# Fitting a minibinder to a kinesin light chain

A tryptophan marks one end of a helical binding surface on this kinesin light chain from Agaricineae fungi. A glutamine occupies the middle, and a greasy patch around a methionine forms the other end.

Target sequence: MTPSVVDGLALVYFEHGRWKEAEALQVVVVEKRKQLLGDDHPDTLKSMGNLANTYSDQGKSKEAEALQVVVVEKRKQLLGDDHPDTLKSMDNLAVAYSKQRRWKEAEALQVVVVEKTKQLLGDDHPDTLKSMGNLAITYSNQGKWKEAEALQVVVVEKMKQAAR

Starting binder, 66 residues: MVKFSKEEINEILFMLARVPILLYKKRKDDDEDSEKYKKRFKEVEELFTDEEFQKFFKRVYDEIFN

Folding the sequences together gives this model.
């Protein structure tokens, strides 16, 4: 199987909560892509991010953080601070912090991601709304209910408009 | 004009459903806030079009708020 087909199967396992099976496939994909494409190739970084998300859902939050820090730094170097893929990896790093109950560190990243995603993609873009949802969850976990509600009201209204 | 994939819609709705649950757990002793968070959860539940997700979130509502 090609790395792309194996990566697709791993995503199916991931979406069904079969994280150990996803991890086993994703480790192979990461290693093969490093060998074939190099450590800095966008596809290598994408598979590292996928593996990090699988680690995060298994409760291996420090392993997830370690991989996501590398992905964020490499994407900043290769694509720039404002690139959508850089911002997505920053959001994923924030998730790793949230899983470790490091709410303030997650919030610091997520505030930046929301602001830059709005500027780049617009207030109605799915990626903007996802970043706002993640920040609302982080505010909720901190007990910042007014901030969480303000974000949720906006995103719910946008989702109602999208459904029509 | 921005279009949402079915997967993007579901992902955002799953995130939105978590907010009222988390806030309810932290503020459930306040009757006015409890009814507000129940209502906000129902708003999100009604946006799902997938029958299996609707059934899942109906069970979640009964477990959390009832």
């Amino acid at each position: 199987m090609t790395p792309s087909v194996v990566d697709g199967l791993a995503l199916v396992y991931f979406e069904h909560g079969r994280w150990k099976e996803a991890e086993a496939l994703q480790v192979v994909v990461v290693e093969k892509r490093k060998q074939l494409l190099g450590d800095d190739h966008p596809d290598t970084l994408k598979s590292m991010g996928n593996l990090a998300n699988t680690y995060s859902d298994q409760g291996k939050s420090k392993e997830a953080e370690a991989l996501q820090v590398v992905v964020v730094e490499k994407r900043k170097q290769l694509l720039g601070d404002d690139h959508p893929d850089t911002l997505k990896s920053m959001d994923n790093l924030a998730v790793a912090y949230s899983k470790q109950r490091r709410w303030k560190e997650a919030e610091a990243l997520q505030v930046v991601v929301v602001e830059k995603t709005k500027q780049l993609l617009g207030d109605d873009h799915p990626d903007t709304l996802k970043s706002m949802g993640n920040l609302a969850i982080t505010y909720s976990n901190q007990g910042k209910w007014k901030e969480a509600e303000a974000l949720q009201v906006v995103v719910v209204e946008k989702m109602k408009q999208a459904a029509r | 004009m921005v279009k949402f994939s079915k997967e993007e819609i579901n992902e955002i709705l799953f995130m939105l459903a978590r907010v009222p649950i988390l806030l309810y757990k932290k503020r459930k002793d306040d009757d006015e806030d409890s009814e507000k968070y129940k209502k906000r959860f129902k708003e999100v539940e009604e946006l799902f079009t997938d029958e299996e997700f609707q059934k899942f979130f109906k069970r979640v509502y009964d477990e959390i708020f009832n």

Every structure and outcome here is computed rather than measured, by comparing predicted interfaces. Residues numbered above 100 belong to the target; the rest belong to the binder unless marked otherwise.

The binder's first helix runs from Met159 past Gln152 to Trp145, while its second reaches Glu149 and Lys160. Each step mutates the current lead, the best design so far, and only mutations that yield a new lead carry forward.

## Step 1: Lys3 to Glu, Ile12 to Met, Leu22 to Val

Lys3, in the opening loop, grazes Pro126. On the first helix, Ile12 lies against Lys130 and Met159, and Leu22 against Ser140. The result is a large predicted loss. No reliable binding arrangement emerges, so contacts cannot identify the cause.

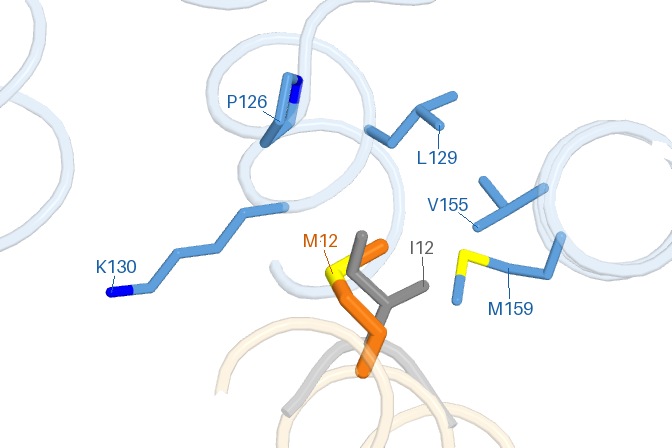
Ile12 to Met near Lys130 and Met159, with the old side chain gray, the new one orange and target residues blue. In every panel, a dashed line is a polar contact in that particular model; some don't hold up in repeat predictions, and the text doesn't count them.

## Step 2: Arg18 to Gln, Phe53 to Ile, Phe56 to Tyr

Arg18, on the first helix, touches Ile137; the two third-helix phenylalanines make no lasting target contact. The variant is predicted to bind more tightly and becomes the current lead. Gln18 still touches Ile137 and the others remain outside the interface, leaving the gain unexplained.

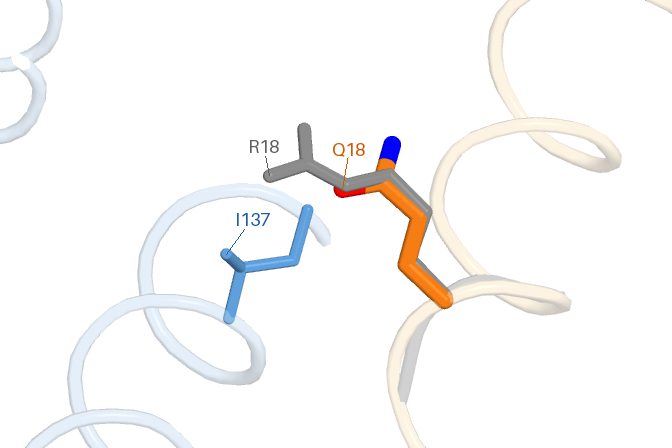
Arg18 to Gln beside target Ile137.

## Step 3: Val2 to Lys, Ile12 to Tyr, Arg27 to Ile

In the loops, Val2 meets His125 and Pro126, and Arg27 meets Trp145. Ile12 contacts Lys130 and Met159. This is a far poorer predicted binder, which cannot be placed with confidence. Tyrosine may be too bulky here, though either loop mutation could contribute.

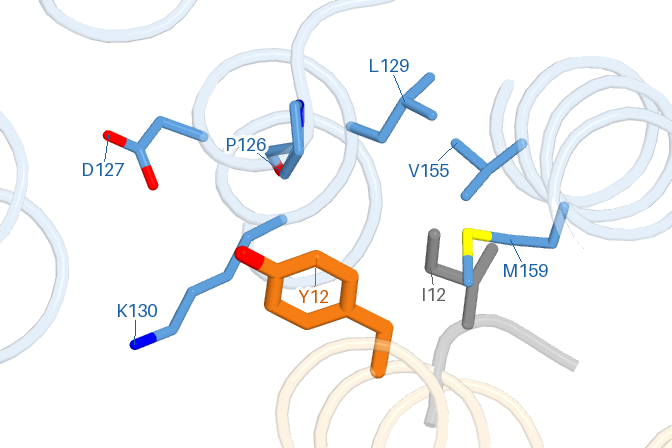
Ile12 to Tyr among target Leu129, Lys130 and Met159.

## Step 4: Leu16 to Phe, Pro20 to Ser, Arg27 to Lys

Midway along the first helix, Leu16 touches Gln152, Val155 and Val156, and Pro20 skims Gln152. Arg27 rests on Trp145. The modelled interface deteriorates sharply. Ser20 hydrogen-bonds to Gln152 and Lys27 retains Trp145, but Phe16 reaches toward Gly133 and Ala136, and Ile9 loses Met159. The ring may disturb the seating of the helix.

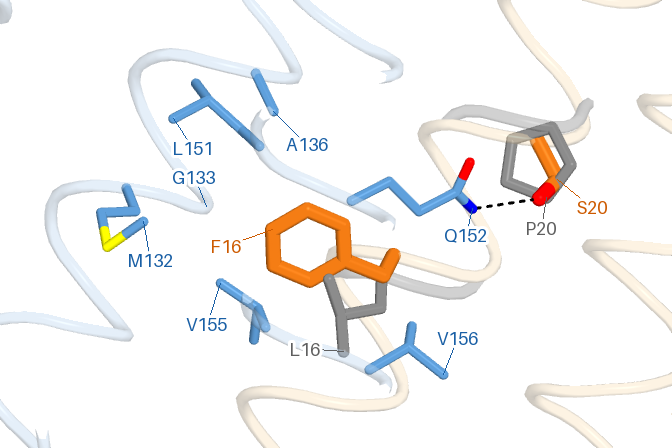
Leu16 to Phe and Pro20 to Ser near target Gly133, Ala136 and Gln152.

## Step 5: Glu11 to Asp, Arg40 to Val

Glu11, on the first helix, lies along Lys130 and forms a salt bridge with it. Arg40, on the second, brushes Gln152 and Val153. The variant is predicted to bind more weakly. Val40 touches Gln152, while the shorter Asp11 keeps the bridge but loses the packing, a possible source of the decline.

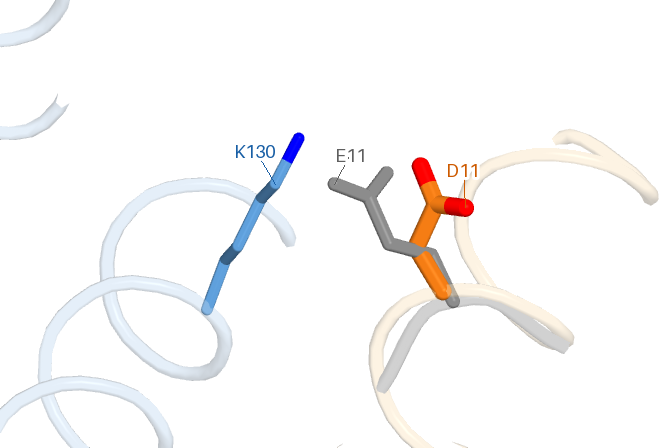
Glu11 to Asp beside target Lys130.

## Step 6: Phe4 to Met, Lys36 to Arg

Loop residue Phe4 covers Pro126, Leu129, Met159 and Ala162; Lys36, on the second helix, pairs with Glu149. A predicted gain makes this the current lead. Met4 keeps all but Ala162. Arg36 adds packing to its salt bridge, and Arg40 now bridges to Glu149 too. This pairing may outweigh the lost bonds from Tyr37 to Glu149 and Glu43 to Lys160.

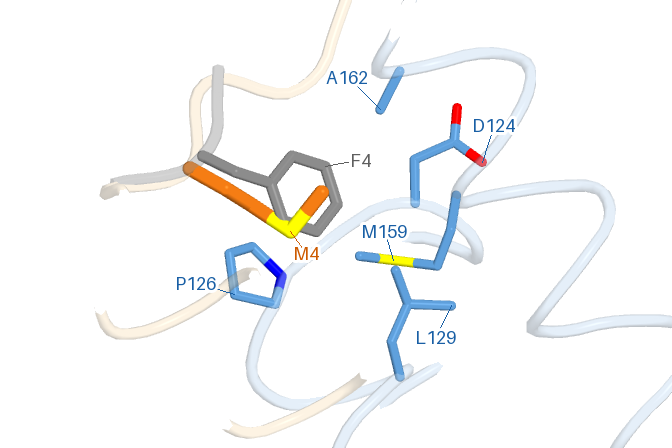
Phe4 to Met against target Pro126, Leu129 and Met159.

## Step 7: Met15 to Gly, Lys26 to Met, Leu47 to Phe

On the first helix, Met15 spans Lys130, Gly133, Asn134 and Ile137, and Lys26 touches Asn141. Leu47, on the second, meets Lys160. The design is predicted to bind far worse, with no dependable placement. Glycine removes a well-packed side chain and tends to destabilize helices, making it a plausible cause.

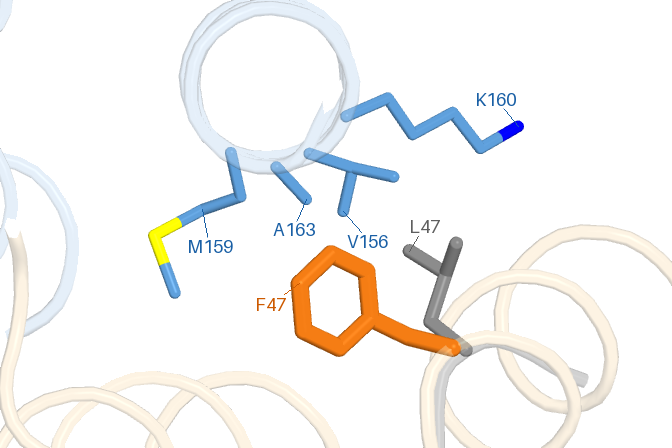
Leu47 to Phe near target Met159 and Lys160.

## Step 8: Met15 to Arg, Val19 to Thr

Met15 covers the stretch from Lys130 to Ile137; one turn along, Val19 touches Ala136, Ile137 and Gln152. The modelled interface improves, giving a new lead. Arg15 preserves most of the packing and hydrogen-bonds to Asn134, while Thr19 keeps only Gln152. Arginine's long stem and polar tip probably suit this mixed surface, although the two mutations cannot be separated.

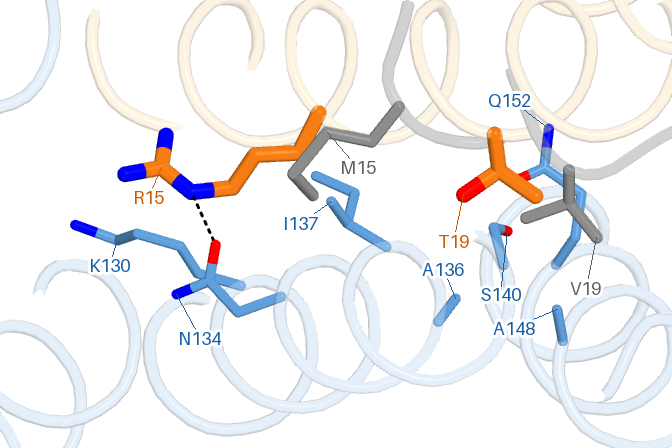
Met15 to Arg and Val19 to Thr near target Asn134, Ile137 and Gln152.

## Step 9: Ile9 to Phe, Glu43 to Arg

Ile9, on the first helix, touches Met159. Glu43, on the second, forms a salt bridge with Lys160 in the current lead. The predicted loss is large, and the binder's position becomes uncertain. Arginine could repel Lys160, and phenylalanine could crowd Met159.

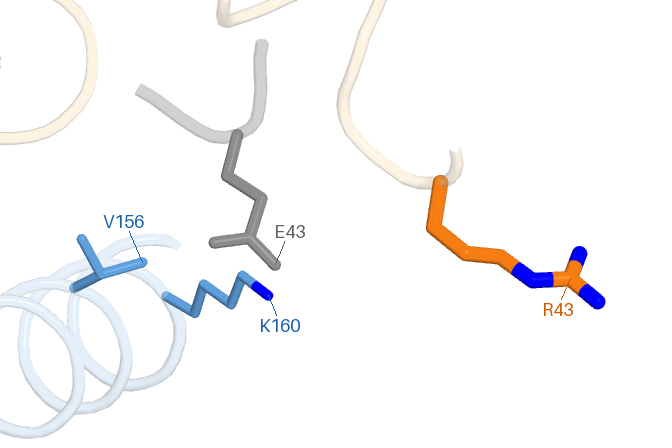
Glu43 to Arg, overlaid on the earlier pose, near target Val156 and Lys160.

## Step 10: Leu23 to Met, Lys26 to Ala, Arg40 to Lys

Late in the first helix, Leu23 nestles among Ser140, Trp145 and Ala148, and Lys26 meets Asn141 and Gly143. Arg40 engages Glu149 and Val153. The variant is predicted to bind much more weakly. Met23 exchanges Ser140 for Glu149, Ala26 touches only Trp145, and Lys40 keeps the salt bridge but loses Val153. Several small packing losses may add up.

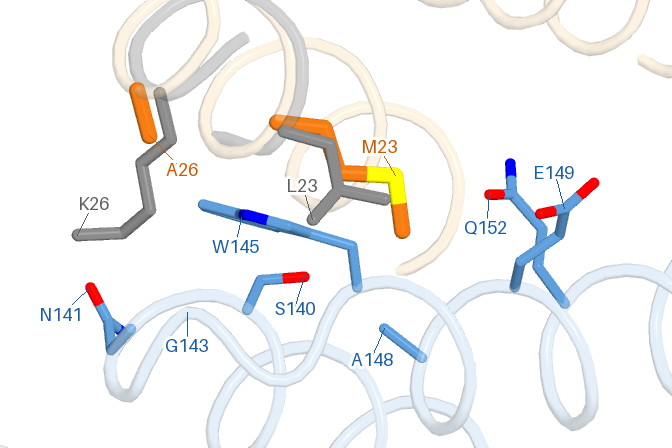
Leu23 to Met and Lys26 to Ala around target Ser140, Asn141 and Trp145.

## Step 11: Leu13 to Ile, Glu43 to Met

Leu13, on the first helix, leans on Met159, while Glu43 pairs with Lys160. A much poorer predicted binder results, without a convincing docked structure. Methionine cannot form the salt bridge, and isoleucine branches closer to the backbone than leucine; either could matter.

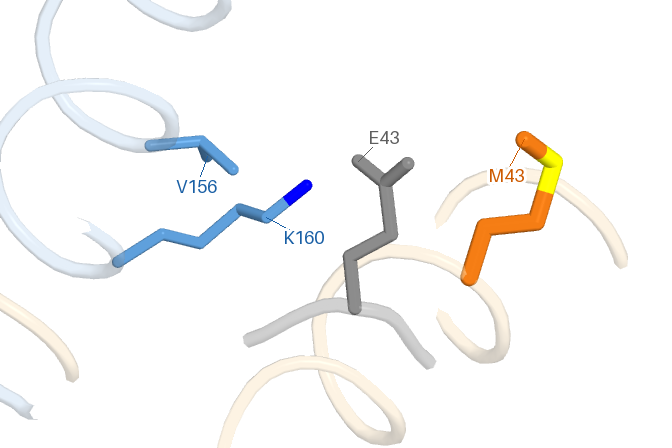
Glu43 to Met near target Val156 and Lys160.

## Step 12: Met4 to Ile, Ile12 to Val, Thr19 to Ile

Met4 and Ile12 share Pro126, Leu129 and Met159, with Ile12 also touching Lys130. Thr19 meets Gln152. The modelled interface deteriorates greatly. Ile4 retains only Pro126, which Val12 loses. Ile19 adds Ala136 and Ile137, but this apparently fails to offset thinner coverage of the greasy patch.

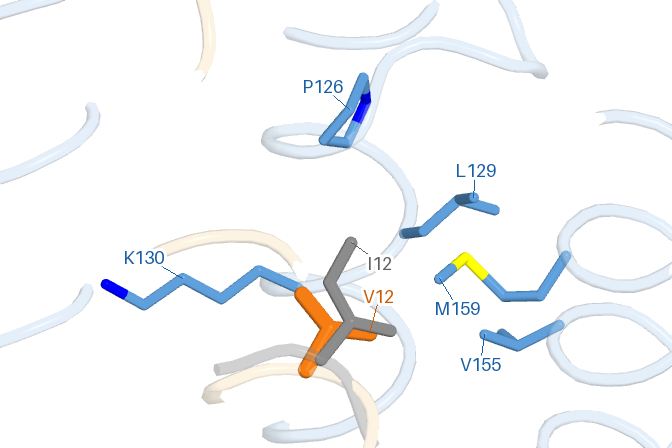
Ile12 to Val among target Pro126, Leu129 and Met159.

## Step 13: Leu16 to Ala, Pro20 to Ser, Lys25 to Gln

Leu16 contacts Gln152, Val155 and Val156, Pro20 touches Gln152, and first-helix Lys25 has no regular target partner. This variant is predicted to bind better and becomes the current lead. Ala16 gives up the packing but retains a backbone hydrogen bond to Gln152, and Ser20 adds its own hydrogen bond there. Since Ser20 also appears in step 4, the contrast suggests that it works better beside a small residue at position 16, though other mutations differ too.

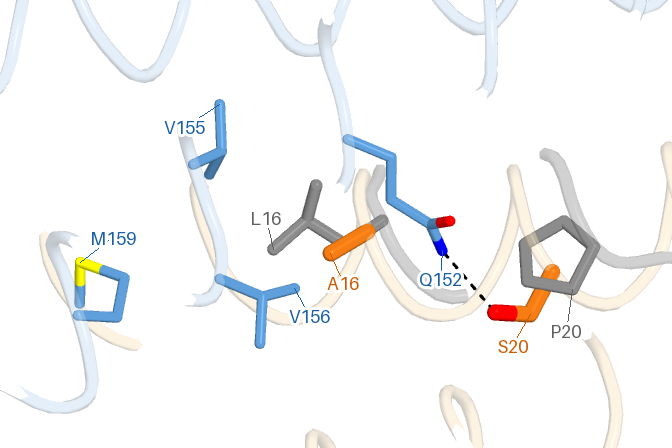
Leu16 to Ala and Pro20 to Ser near target Gln152, Val155 and Val156.

## Step 14: Ile12 to Met, Phe14 to Lys, Leu22 to Phe

Ile12 occupies the greasy patch, Leu22 touches Ile137 and Ser140, and first-helix Phe14 lacks a consistent contact. The outcome is a steep predicted loss. Met12 and Phe22 keep the same partners and Lys14 gains none, which explains little. Larger side chains may nudge the helix, since Glu11 loses its bridge to Lys130 and Leu23 leaves Ser140.

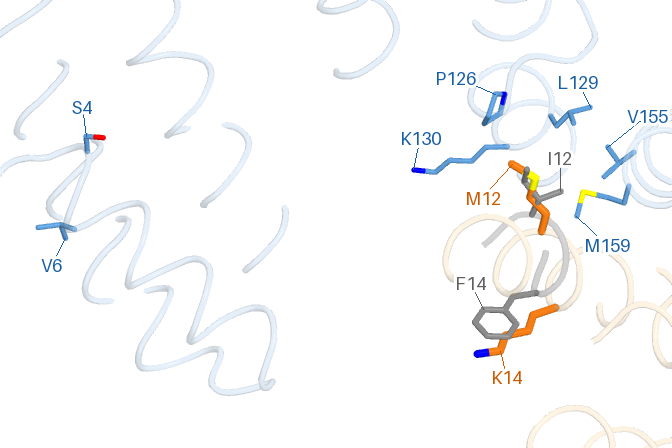
Ile12 to Met and Phe14 to Lys with target Ser4, Val6, Lys130 and Met159.

## Step 15: Ser20 to Tyr, Arg27 to Trp, Arg36 to Tyr

Ser20 hydrogen-bonds to Gln152, Arg27 lies against Trp145, and Arg36 pairs with Glu149. The design is predicted to bind far more weakly. The binder shifts, Tyr20 touches Gln152 without the hydrogen bond, and the other rings scarcely reach their partners. Aromatic bulk seems a poor substitute for these polar interactions.

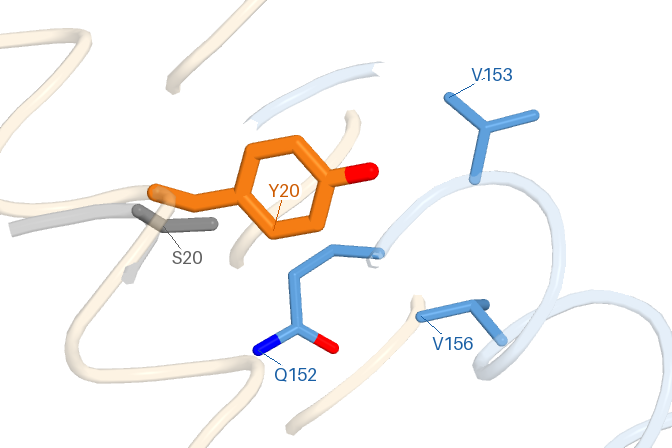
Ser20 to Tyr near target Gln152, Val153 and Val156.

## Step 16: Glu8 to Ile, Glu43 to His

Glu8, early in the first helix, touches Pro126 near the similarly charged Asp127. Glu43 bridges to Lys160. The modelled interface deteriorates markedly. Ile8 keeps Pro126, but His43 hardly reaches Lys160. Losing the salt bridge probably costs more than relieving the repulsion returns.

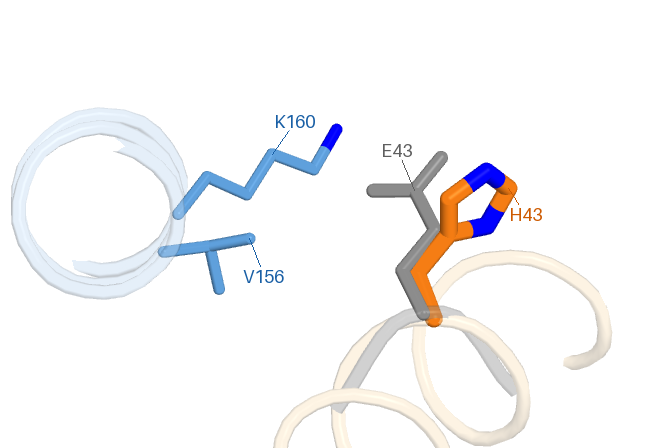
Glu43 to His near target Val156 and Lys160.

## Step 17: Ile9 to Tyr, Ile12 to Glu, Lys26 to Arg

Both isoleucines contact the Met159 patch, and Lys26 meets Asn141. The variant is predicted to bind much worse. Tyr9 adds Ala163, Glu12 hydrogen-bonds to the Lys130 backbone, and Arg26 moves to Trp145, while the opening loop rearranges. The cost of placing a charge among greasy side chains may outweigh these new contacts.

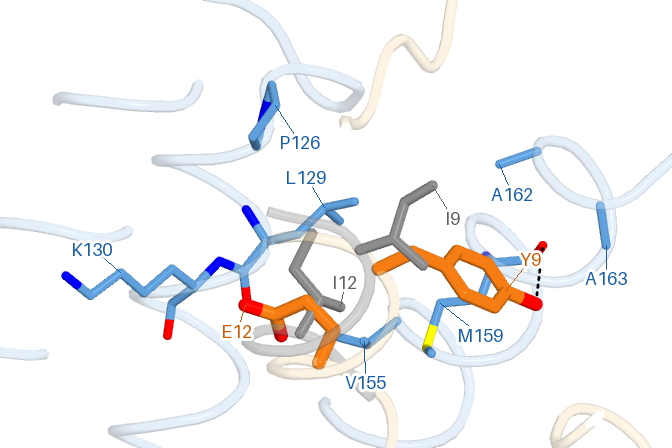
Ile12 to Glu and Ile9 to Tyr near target Lys130, Met159 and Ala163.

## Step 18: Arg15 to Asp, Leu47 to Tyr, Tyr56 to Phe

Arg15 stretches from Lys130 to Ile137 and bonds to Asn134. Leu47 touches Met159 and Lys160; Tyr56 has no stable target contact. A large predicted loss follows, leaving no trustworthy arrangement. Aspartate complements the charge of Lys130 but may be too short to replace arginine's packing, and Tyr47 could also contribute.

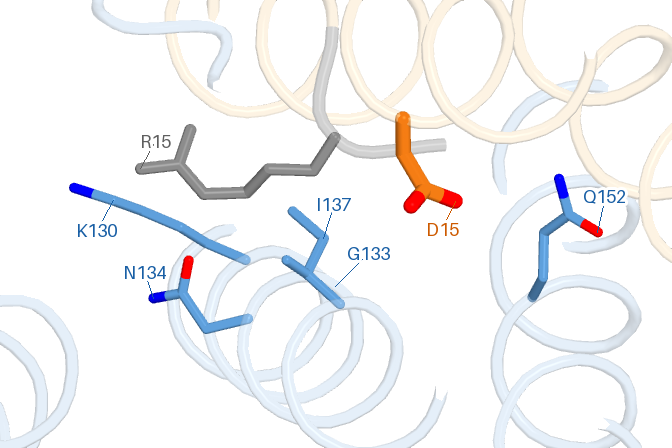
Arg15 to Asp, overlaid on the earlier pose, near target Lys130, Asn134 and Ile137.

## Step 19: Glu7 to Lys, Glu8 to Asp, Lys26 to Leu

Glu7, on the first helix, grazes the target's Thr2 and Ser4. Glu8 touches Pro126, and Lys26 touches Asn141. Predicted binding is essentially unchanged, so the current lead stays. Lys7 has no lasting contact, Asp8 gains a salt bridge to Lys130, and Leu26 moves to Gly143 and Trp145. These exchanges may simply balance.

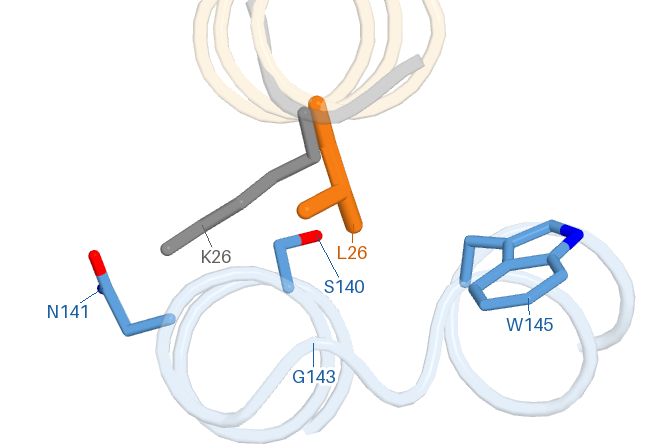
Lys26 to Leu near target Asn141, Gly143 and Trp145.

## The resulting design

The best design comes from step 13 and also carries the mutations of steps 2, 6 and 8. It is predicted to bind far better than the starting binder, with a confidently modelled interface.

Final sequence: MVKMSKEEINEILFRAAQTSILLYQKRKDDDEDSERYKKRFKEVEELFTDEEIQKYFKRVYDEIFN

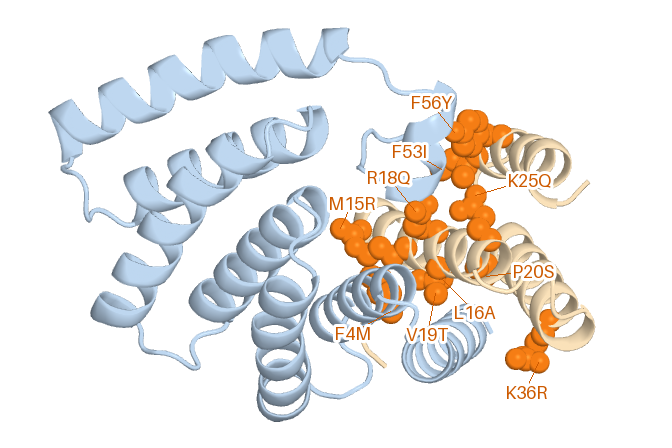
The final complex, with the target pale blue, the binder pale orange and side chains that differ from the start as orange spheres.

## What this target wants from a binder

The predictions favor nonpolar, nonaromatic side chains over the target's Pro126, Leu129 and Met159 patch, supplied by binder Met4, Ile9, Ile12 and Leu13. Every replacement of Ile12 accompanies a large predicted loss, although none is tested alone. At the other end, Leu22, Leu23 and Arg27 cover Ile137, Ser140 and Trp145.

Between these ends, the favored designs use hydrogen bonds: a long Arg15 reaches Asn134, while compact Ala16, Thr19 and Ser20 surround Gln152. On the second helix, they match charges, with Arg36 and Arg40 facing Glu149 and Glu43 facing Lys160.

The predictions argue against aromatic rings at binder positions 9, 12, 16 and 20, a very short side chain at 15, and removing the negative charge at 43. Because the mutations come in groups, these preferences remain inferences, best supported where different substitutions point the same way.